The target is a SpoIIAA family protein from Shewanella. The site considered here spans several strands, their neighbouring loops and the end of a helix.

Target sequence: MVSFNQQGINCTVSGCLDQEAVRSLWNGRSSILDPDTAFLWLSEIEYCDSAGVAFLLELVSTFAAKGASLKLVSPSEQLKKFIILYDLNDFFIEEAK

Starting antibody Fv: VH: EVQLVESGGGLVQPKGSLKLSCAASGFTFSSLGMNWVRQAPGKGLEWVARISTKDGGYVTYYADSVKDRFTISRDDSQSMLYLQMNNLKTEDTAMYYCVRQPFDYWGQGTSVTVSS VL: DIQMTQSPASLSASVGETVTITCRASGNIKSQLAWFQQKQGKSPQLLVYNAGTLADGVPSRFSGSGSGTQYSLKINSLQPEDFGSYYCQHQYNYLFTFGGGTKLEIK

In silico complex, binder last:
């Protein structure tokens, strides 16, 4: 199960963001995040597959089309492997150590 | 180039009113939440108010110190942010900054002096 | 609302020294904290957001750290242009409270 916890300009994603989660979220995807969201925090994602990564990028693209900026923050180690594999570093921000 | 230009500051007596404006350019104004931040002379920064985007419902939030006296508003067609200040007090004396979310660009400020 | 306690209120240091400024939040702000620099007579400028991410154009001698309720800004190898005032701000909820500030002066 995946969940989105909105607080201010920050939203935290937790749980499993996989193909089944994406399928269930897809029709409502434009309503998942408050329009003011600046940062989507990824550190609590337990598992993410390629469909999950594509879904995150779709959210970024939707905000960009409006002229807004949605930044993906603190990817997990598993997600970092996808970032490297698909050359997606420009879309993600790590917290300082 | 992102620009935020505040205007409308000045000298006003206690219990008076003043309306500040901020002209925005260089970005899609309607897509970003907007804020007012103030700084009293020789003092620190104080967040005053914010307003969400149209898609976010134009929801407003205020610091307790200004609640029920100040009103933030925006005109997306003209890329303008406003702060209506009523029942002004001497402690409202400050430089007022227009700031876009998420605080990456600040205007140069407009000065408000409330003095009897 | 969450209160921000910033320390020290003032700090004197020499060029080349390393300094640390701290902020404590009255509740967990989950790393949703920014740092700003303000030089005398100028508008504040964003240095760090999300506790540890440098804003564009900020020199790498600046670093932010912390989580939960405790946060720090570290400035390695101070330069003449680093003297001024520094503010933390939480961005955790819908109210964006600033710390009281730290004035960094040349010794």
């Amino acid at each position: 199960m995946v969940s989105f916890n909105q607080q201010g300009i920050n939203c935290t994603v937790s749980g499993c963001l996989d193909q089944e989660a994406v399928r269930s979220l897809w029709n409502g995807r434009s309503s998942i995040l408050d329009p003011d969201t600046a940062f989507l925090w990824l550190s609590e994602i337990e598992y993410c597959d390629s469909a999950g990564v594509a879904f995150l990028l779709e959210l970024v693209s939707t905000f960009a089309a409006k002229g807004a900026s949605l930044k993906l923050v603190s990817p997990s180690e598993q997600l970092k492997k996808f970032i490297i594999l698909y050359d997606l570093n420009d879309f993600f921000i790590e917290e300082a150590k | 180039e992102v620009q935020l230009v505040e205007s409308g500051g000045g000298l006003v007596q206690p219990k008076g009113s003043l309306k500040l404006s901020c002209a925005a350019s260089g970005f899609t104004f309607s897509s970003l939440g907007m804020n007012w931040v103030r700084q009293a002379p020789g003092k620190g920064l104080e967040w005053v108010a914010r307003i969400s985007t149209k898609d976010g419902g134009y929801v407003t939030y205020y610091a307790d110190s200004v609640k029920d006296r100040f009103t933030i508003s925006r005109d997306d067609s003209q890329s303008m942010l406003y702060l209506q200040m009523n029942n002004l007090k001497t402690e409202d004396t400050a430089m007022y900054y227009c700031v876009r979310q998420p605080f990456d660009y600040w205007g140069q400020g407009t000065s408000v002096t409330v003095s009897s | 609302d969450i209160q921000m306690t910033q320390s020290p209120a003032s700090l004197s240091a020499s060029v080349g020294e390393t300094v640390t400024i701290t902020c404590r939040a009255s509740g967990n702000i989950k790393s949703q904290l920014a740092w700003f620099q303000q030089k005398q007579g100028k508008s504040p400028q964003l240095l760090v957001y999300n506790a540890g991410t440098l804003a564009d154009g900020v020199p790498s001698r600046f670093s932010g750290s912390g989580s939960g309720t405790q946060y720090s800004l570290k400035i390695n190898s101070l330069q003449p242009e680093d003297f001024g005032s520094y503010y933390c701000q939480h961005q955790y909820n819908y109210l964006f409270t600033f710390g009281g500030g730290t004035k960094l002066e040349i010794k």

H: and L: mark the antibody's heavy and light chains, each numbered sequentially, while target residues carry no prefix. The site includes hydrophobic I9, F39, W41, V73 and I93, polar Q7 and N10, and charged D36, K66 and K71. All structures are modelled, and every binding outcome is a prediction drawn from them, not a measurement. Each mutant is compared with the reference, the best design so far.

Problem: Characterise the binding outcome of H:G56W in CDR-H2.

Solution: Predicted binding is greatly impaired. The glycine just grazes P35, and the mutant cannot be placed reliably. The loop may need glycine's small size or flexibility.

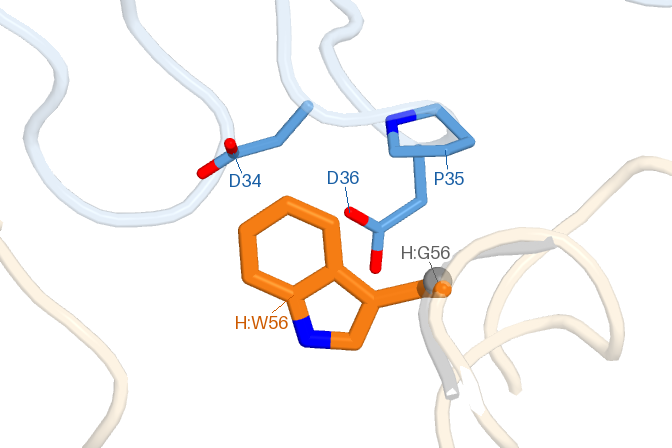
H:G56W near D34, P35 and D36, with the old side chain gray, the new one orange and target residues blue. Dashes in these pictures mark polar contacts in a single prediction; some don't hold up in repeat predictions, and the text doesn't count them.

Problem: Is L:N93S in CDR-L3 a gain-of-affinity mutation?

Solution: No, it reduces predicted affinity. The asparagine only brushes Q7 and G8, and the mutant's placement is uncertain, so the contacts do not explain the loss.

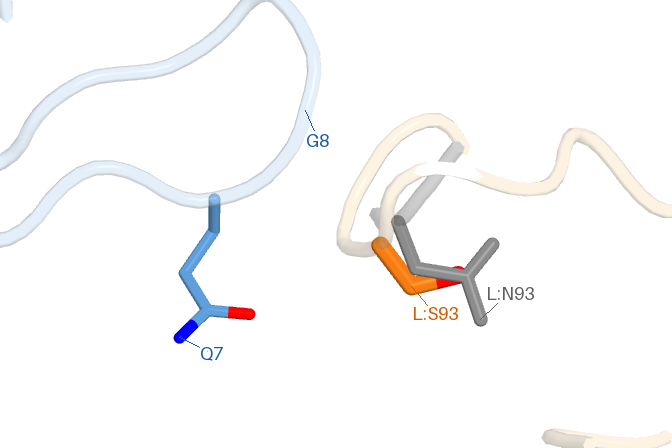
L:N93S beside Q7 and G8.

Problem: Would L:N50F in CDR-L2 help or hurt the interaction?

Solution: It is predicted to hurt badly. The asparagine rests against F39 and W41, whereas the mutant yields no dependable complex. Phenylalanine suits aromatic neighbours chemically but may be too bulky here.

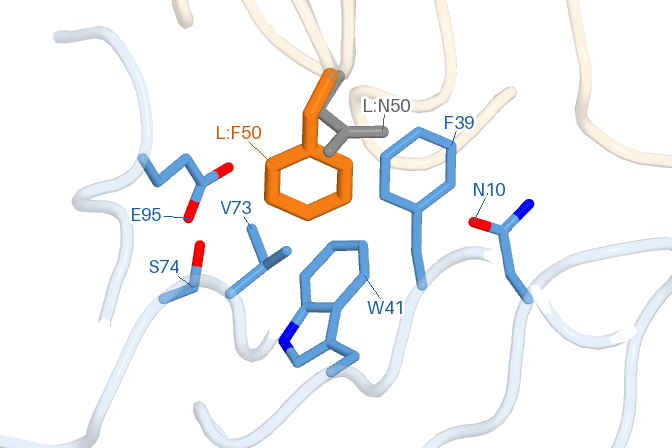
L:N50F among F39, W41 and V73.

Problem: A colleague thinks H:P102Y in CDR-H3 binds more poorly than the reference. Is that so?

Solution: No, it is predicted to bind more strongly and becomes the reference. Proline lies against F39; tyrosine instead meets A38 and hydrogen-bonds to the S69 backbone. Its longer reach seems to outweigh contacts lost elsewhere with I9, D36 and A68.

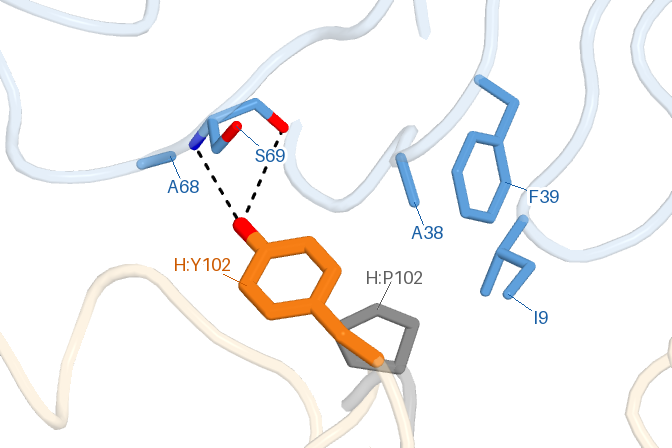
H:P102Y with A38, F39 and S69.

Problem: How does H:S31G in CDR-H1 affect binding?

Solution: Predicted binding is about unchanged, and the reference stays. Serine's hydrogen bond to the K66 backbone gives way to faint contact, while the H:T53 backbone gains a bond to D36, perhaps compensating.

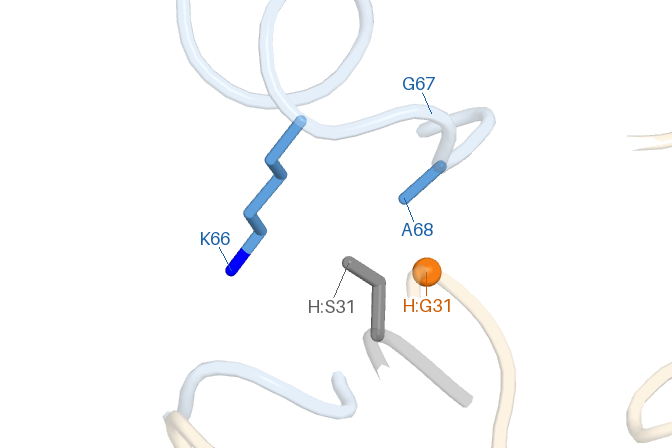
H:S31G beside K66, G67 and A68.

Problem: Do H:R50G in CDR-H2 and L:Y92R in CDR-L3 together raise affinity?

Solution: No, predicted affinity falls sharply. In the reference, H:R50 forms a salt bridge with D36 and L:Y92 leans on Q7; the mutant has no trustworthy placement. Removing the bridge is a plausible cause, but neither mutation is tested alone.

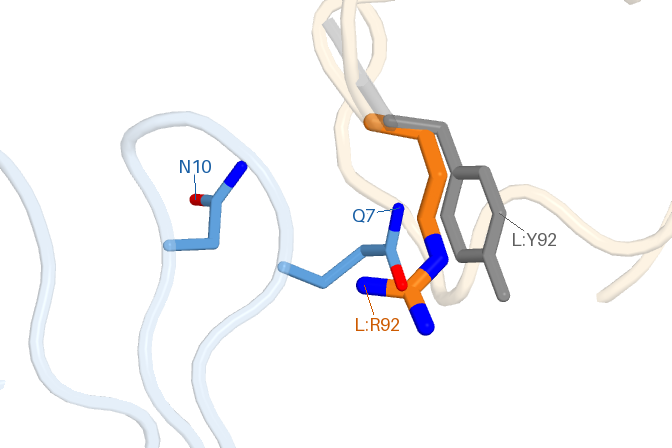
L:Y92R near Q7 and N10, overlaid on the reference pose.

Problem: Would H:Y102L help or hurt?

Solution: Neither, really, in the prediction, so tyrosine stays. Leucine gives up the S69 hydrogen bond but covers both A38 and F39, suggesting that hydrophobic packing can serve about as well.

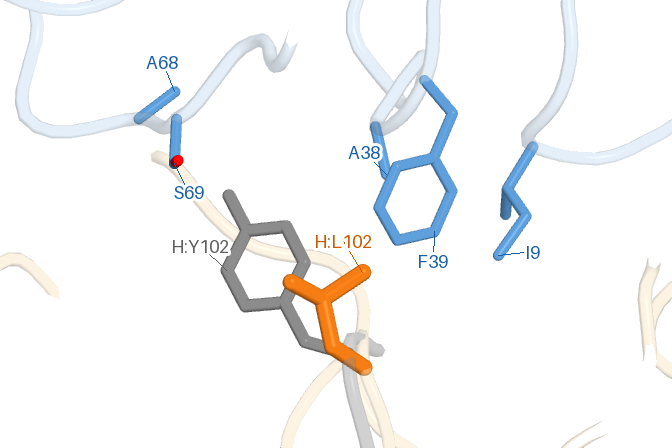
H:Y102L with A38, F39 and S69.

Problem: My colleague expects H:R50K with L:N93D to weaken binding. Do you agree?

Solution: Yes, predicted binding is weaker. Lysine keeps the D36 salt bridge, and aspartate skims Q7 and G8 as asparagine does. These contacts neither explain the decline nor single out either mutation.

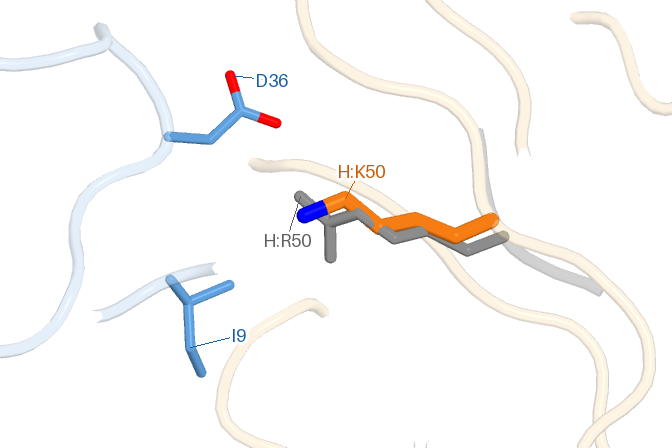
H:R50K near I9 and D36.

Problem: Characterise the effect of H:G33E in CDR-H1.

Solution: Modelled binding is severely impaired. The glycine sits at the edge of D36, and no reliable complex emerges with glutamate. Added bulk and negative charge probably suit this acidic neighbour poorly.

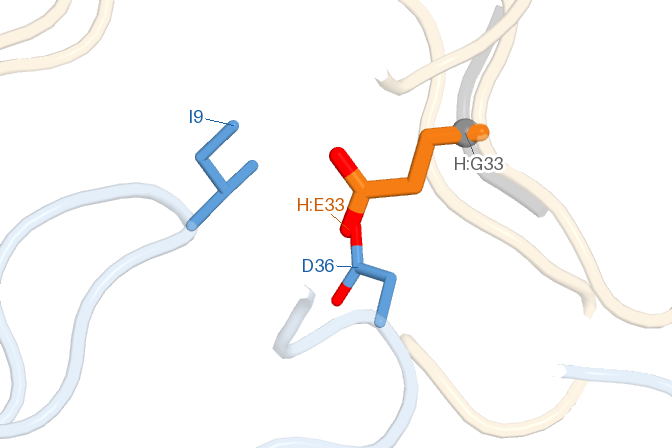
H:G33E near I9 and D36, overlaid on the reference pose.

Problem: Is H:S31G with L:Y92H a gain-of-affinity pair?

Solution: Yes, predicted affinity improves, and both mutations enter the reference. Glycine again gives up the K66 hydrogen bond, while histidine keeps tyrosine's contact with Q7. The H:T53 backbone bonds to D36, and H:Q101 regains I9. Since H:S31G alone is about neutral, histidine probably makes the difference, at least in this pairing.

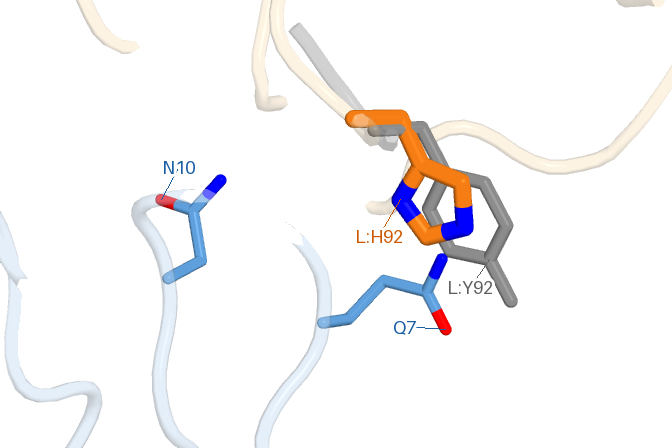
L:Y92H beside Q7 and N10.

Problem: Would L:Q32N in CDR-L1 help or hurt?

Solution: It hurts greatly in the model. Both amides touch and hydrogen-bond to N10, but the shorter asparagine misses W41. H:Q101 also loses I9 and D36, although L:H92 gains a bond to Q7. Glutamine's length appears to matter.

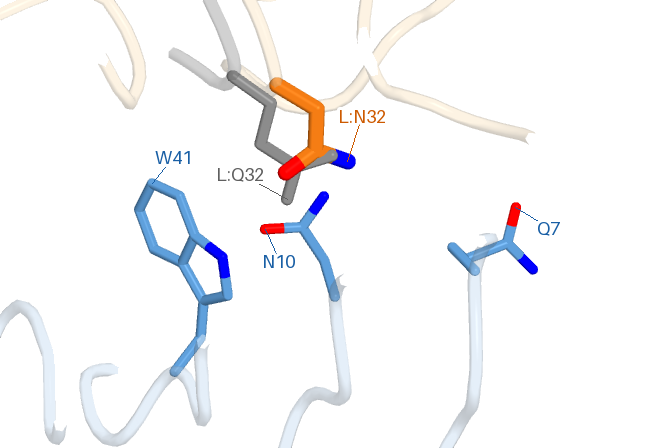
L:Q32N with Q7, N10 and W41.

Problem: Is a colleague justified in expecting poorer binding from H:G31R with H:T53S in CDR-H2?

Solution: Yes, computed binding is poorer. Arginine adds packing against K66 and G67 and a bond to the K66 backbone. Serine keeps threonine's hydrogen bonds to D36 but loses its packing there. Either mutation could be responsible.

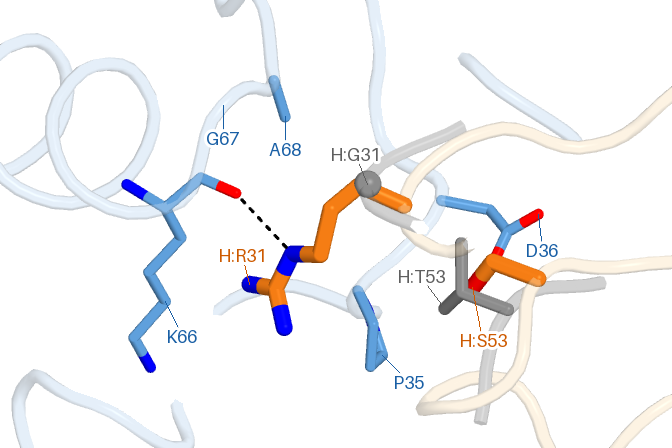
H:T53S and H:G31R with D36, K66 and G67.

Problem: What is the binding outcome of L:Q32E?

Solution: Predicted binding is far weaker. Glutamine spans N10 and W41, while the glutamate mutant cannot be positioned with confidence. Length is preserved, so the neutral amide, which can donate a hydrogen bond, probably matters too.

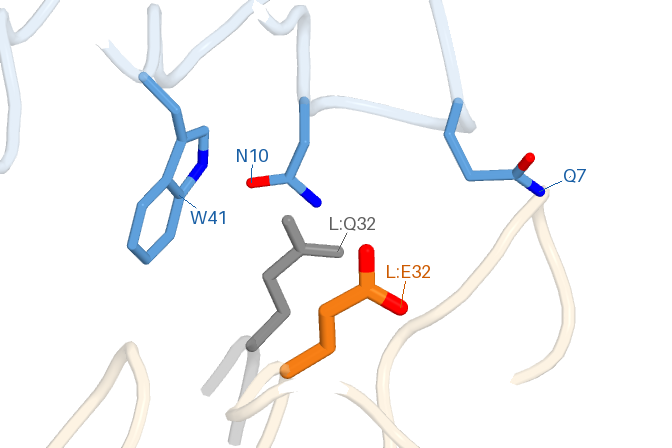
L:Q32E near N10 and W41, overlaid on the reference pose.

Problem: Is L:N50V a gain-of-affinity mutation?

Solution: Yes, predicted affinity improves greatly, and this mutant becomes the reference. Valine retains F39 and W41 and adds V73, apparently fitting a hydrophobic patch too tight for phenylalanine. Elsewhere, H:Y102 reaches F39, H:S52 meets D36 and H:Q101 trades I9 for a bond to the S69 backbone, while H:T53 loses its hydrogen bonds to D36.

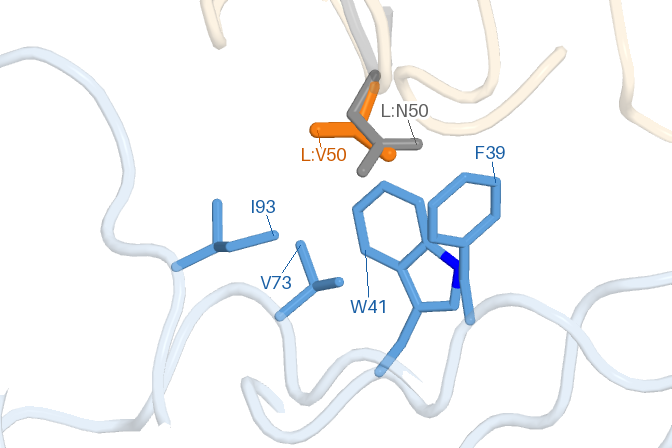
L:N50V among F39, W41, V73 and I93.

Problem: Would H:G33D help or hurt?

Solution: It is expected to hurt severely. Where glycine scarcely meets D36, aspartate presses a like charge against it, and the H:R50 salt bridge disappears. Repulsion and crowding would account for both acidic mutants at this position.

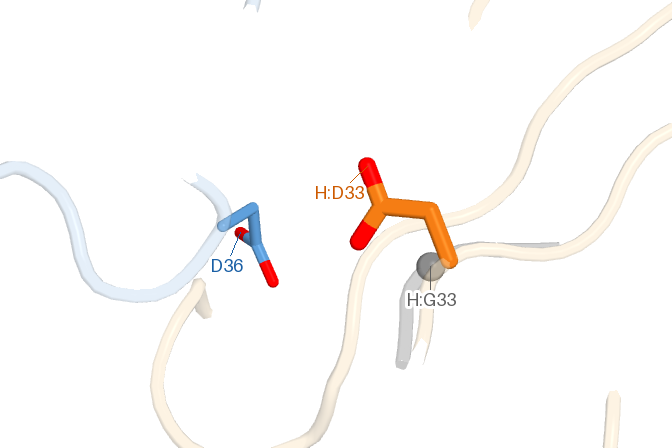
H:G33D beside D36.

Problem: My colleague suspects that L:S31D in CDR-L1 with L:Y94E in CDR-L3 binds more poorly. What is your view?

Solution: No, predicted binding is comparable, and the reference stays. Aspartate rests on W41 as serine does. Glutamate keeps packing against G8 but loses tyrosine's I9 contact and its hydrogen bonds to D36 and the G8 backbone. The contacts do not reveal why this costs so little.

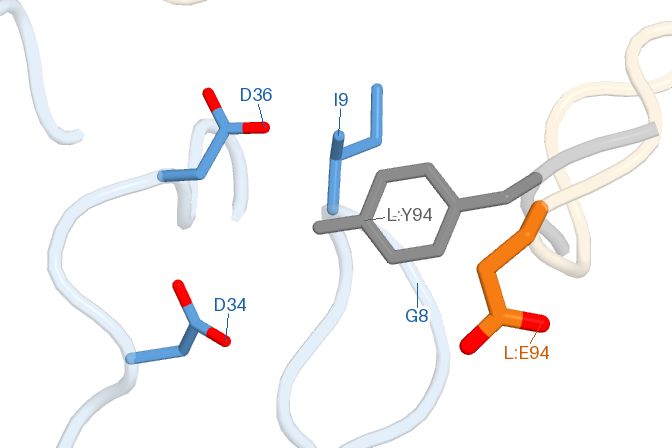
L:Y94E with G8, I9 and D36.

Problem: Characterise the outcome of H:Y102H with L:V50Y.

Solution: Predicted binding is greatly impaired. H:H102 keeps A38 and F39 but loses K71, and L:Y50 keeps W41 and V73 but loses F39. A poorly fitting ring would echo L:N50F, although the histidine may contribute too.

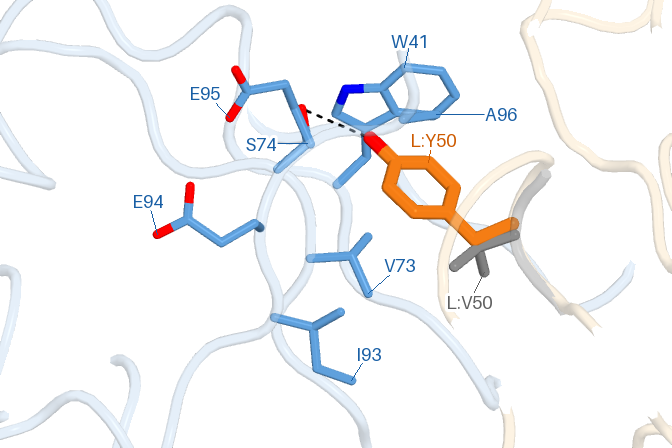
L:V50Y near W41, V73 and I93.

The best design carries H:S31G, H:P102Y, L:N50V and L:Y92H. Its interface is modelled with confidence, and it is predicted to bind far better than the start.

Final sequence: VH: EVQLVESGGGLVQPKGSLKLSCAASGFTFSGLGMNWVRQAPGKGLEWVARISTKDGGYVTYYADSVKDRFTISRDDSQSMLYLQMNNLKTEDTAMYYCVRQYFDYWGQGTSVTVSS VL: DIQMTQSPASLSASVGETVTITCRASGNIKSQLAWFQQKQGKSPQLLVYVAGTLADGVPSRFSGSGSGTQYSLKINSLQPEDFGSYYCQHQHNYLFTFGGGTKLEIK

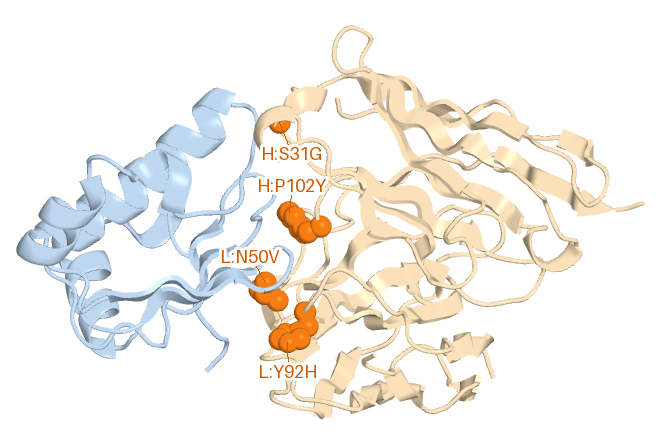
The final complex, with the target pale blue, the binder pale orange and side chains that differ from the start as orange spheres.

The predictions favor close hydrophobic packing across A38, F39, W41 and V73. A compact valine works best among the residues tried at L:50, while H:102 takes a larger side chain, tyrosine or leucine. Beside them, L:Q32 offers a neutral amide long enough to span N10 and W41, and histidine is preferred at L:92 against Q7. Around D36, the favored arrangement is a salt bridge from H:R50 with glycine at H:33. Position H:31 accepts serine or glycine, and L:31 and L:94 tolerate acidic residues introduced together.

The predictions disfavor aromatic rings at L:50, a shorter or acidic residue at L:32, negative charge at H:33, tryptophan at H:56 and serine at L:93. Residues that hardly touch the target are therefore not always free to change.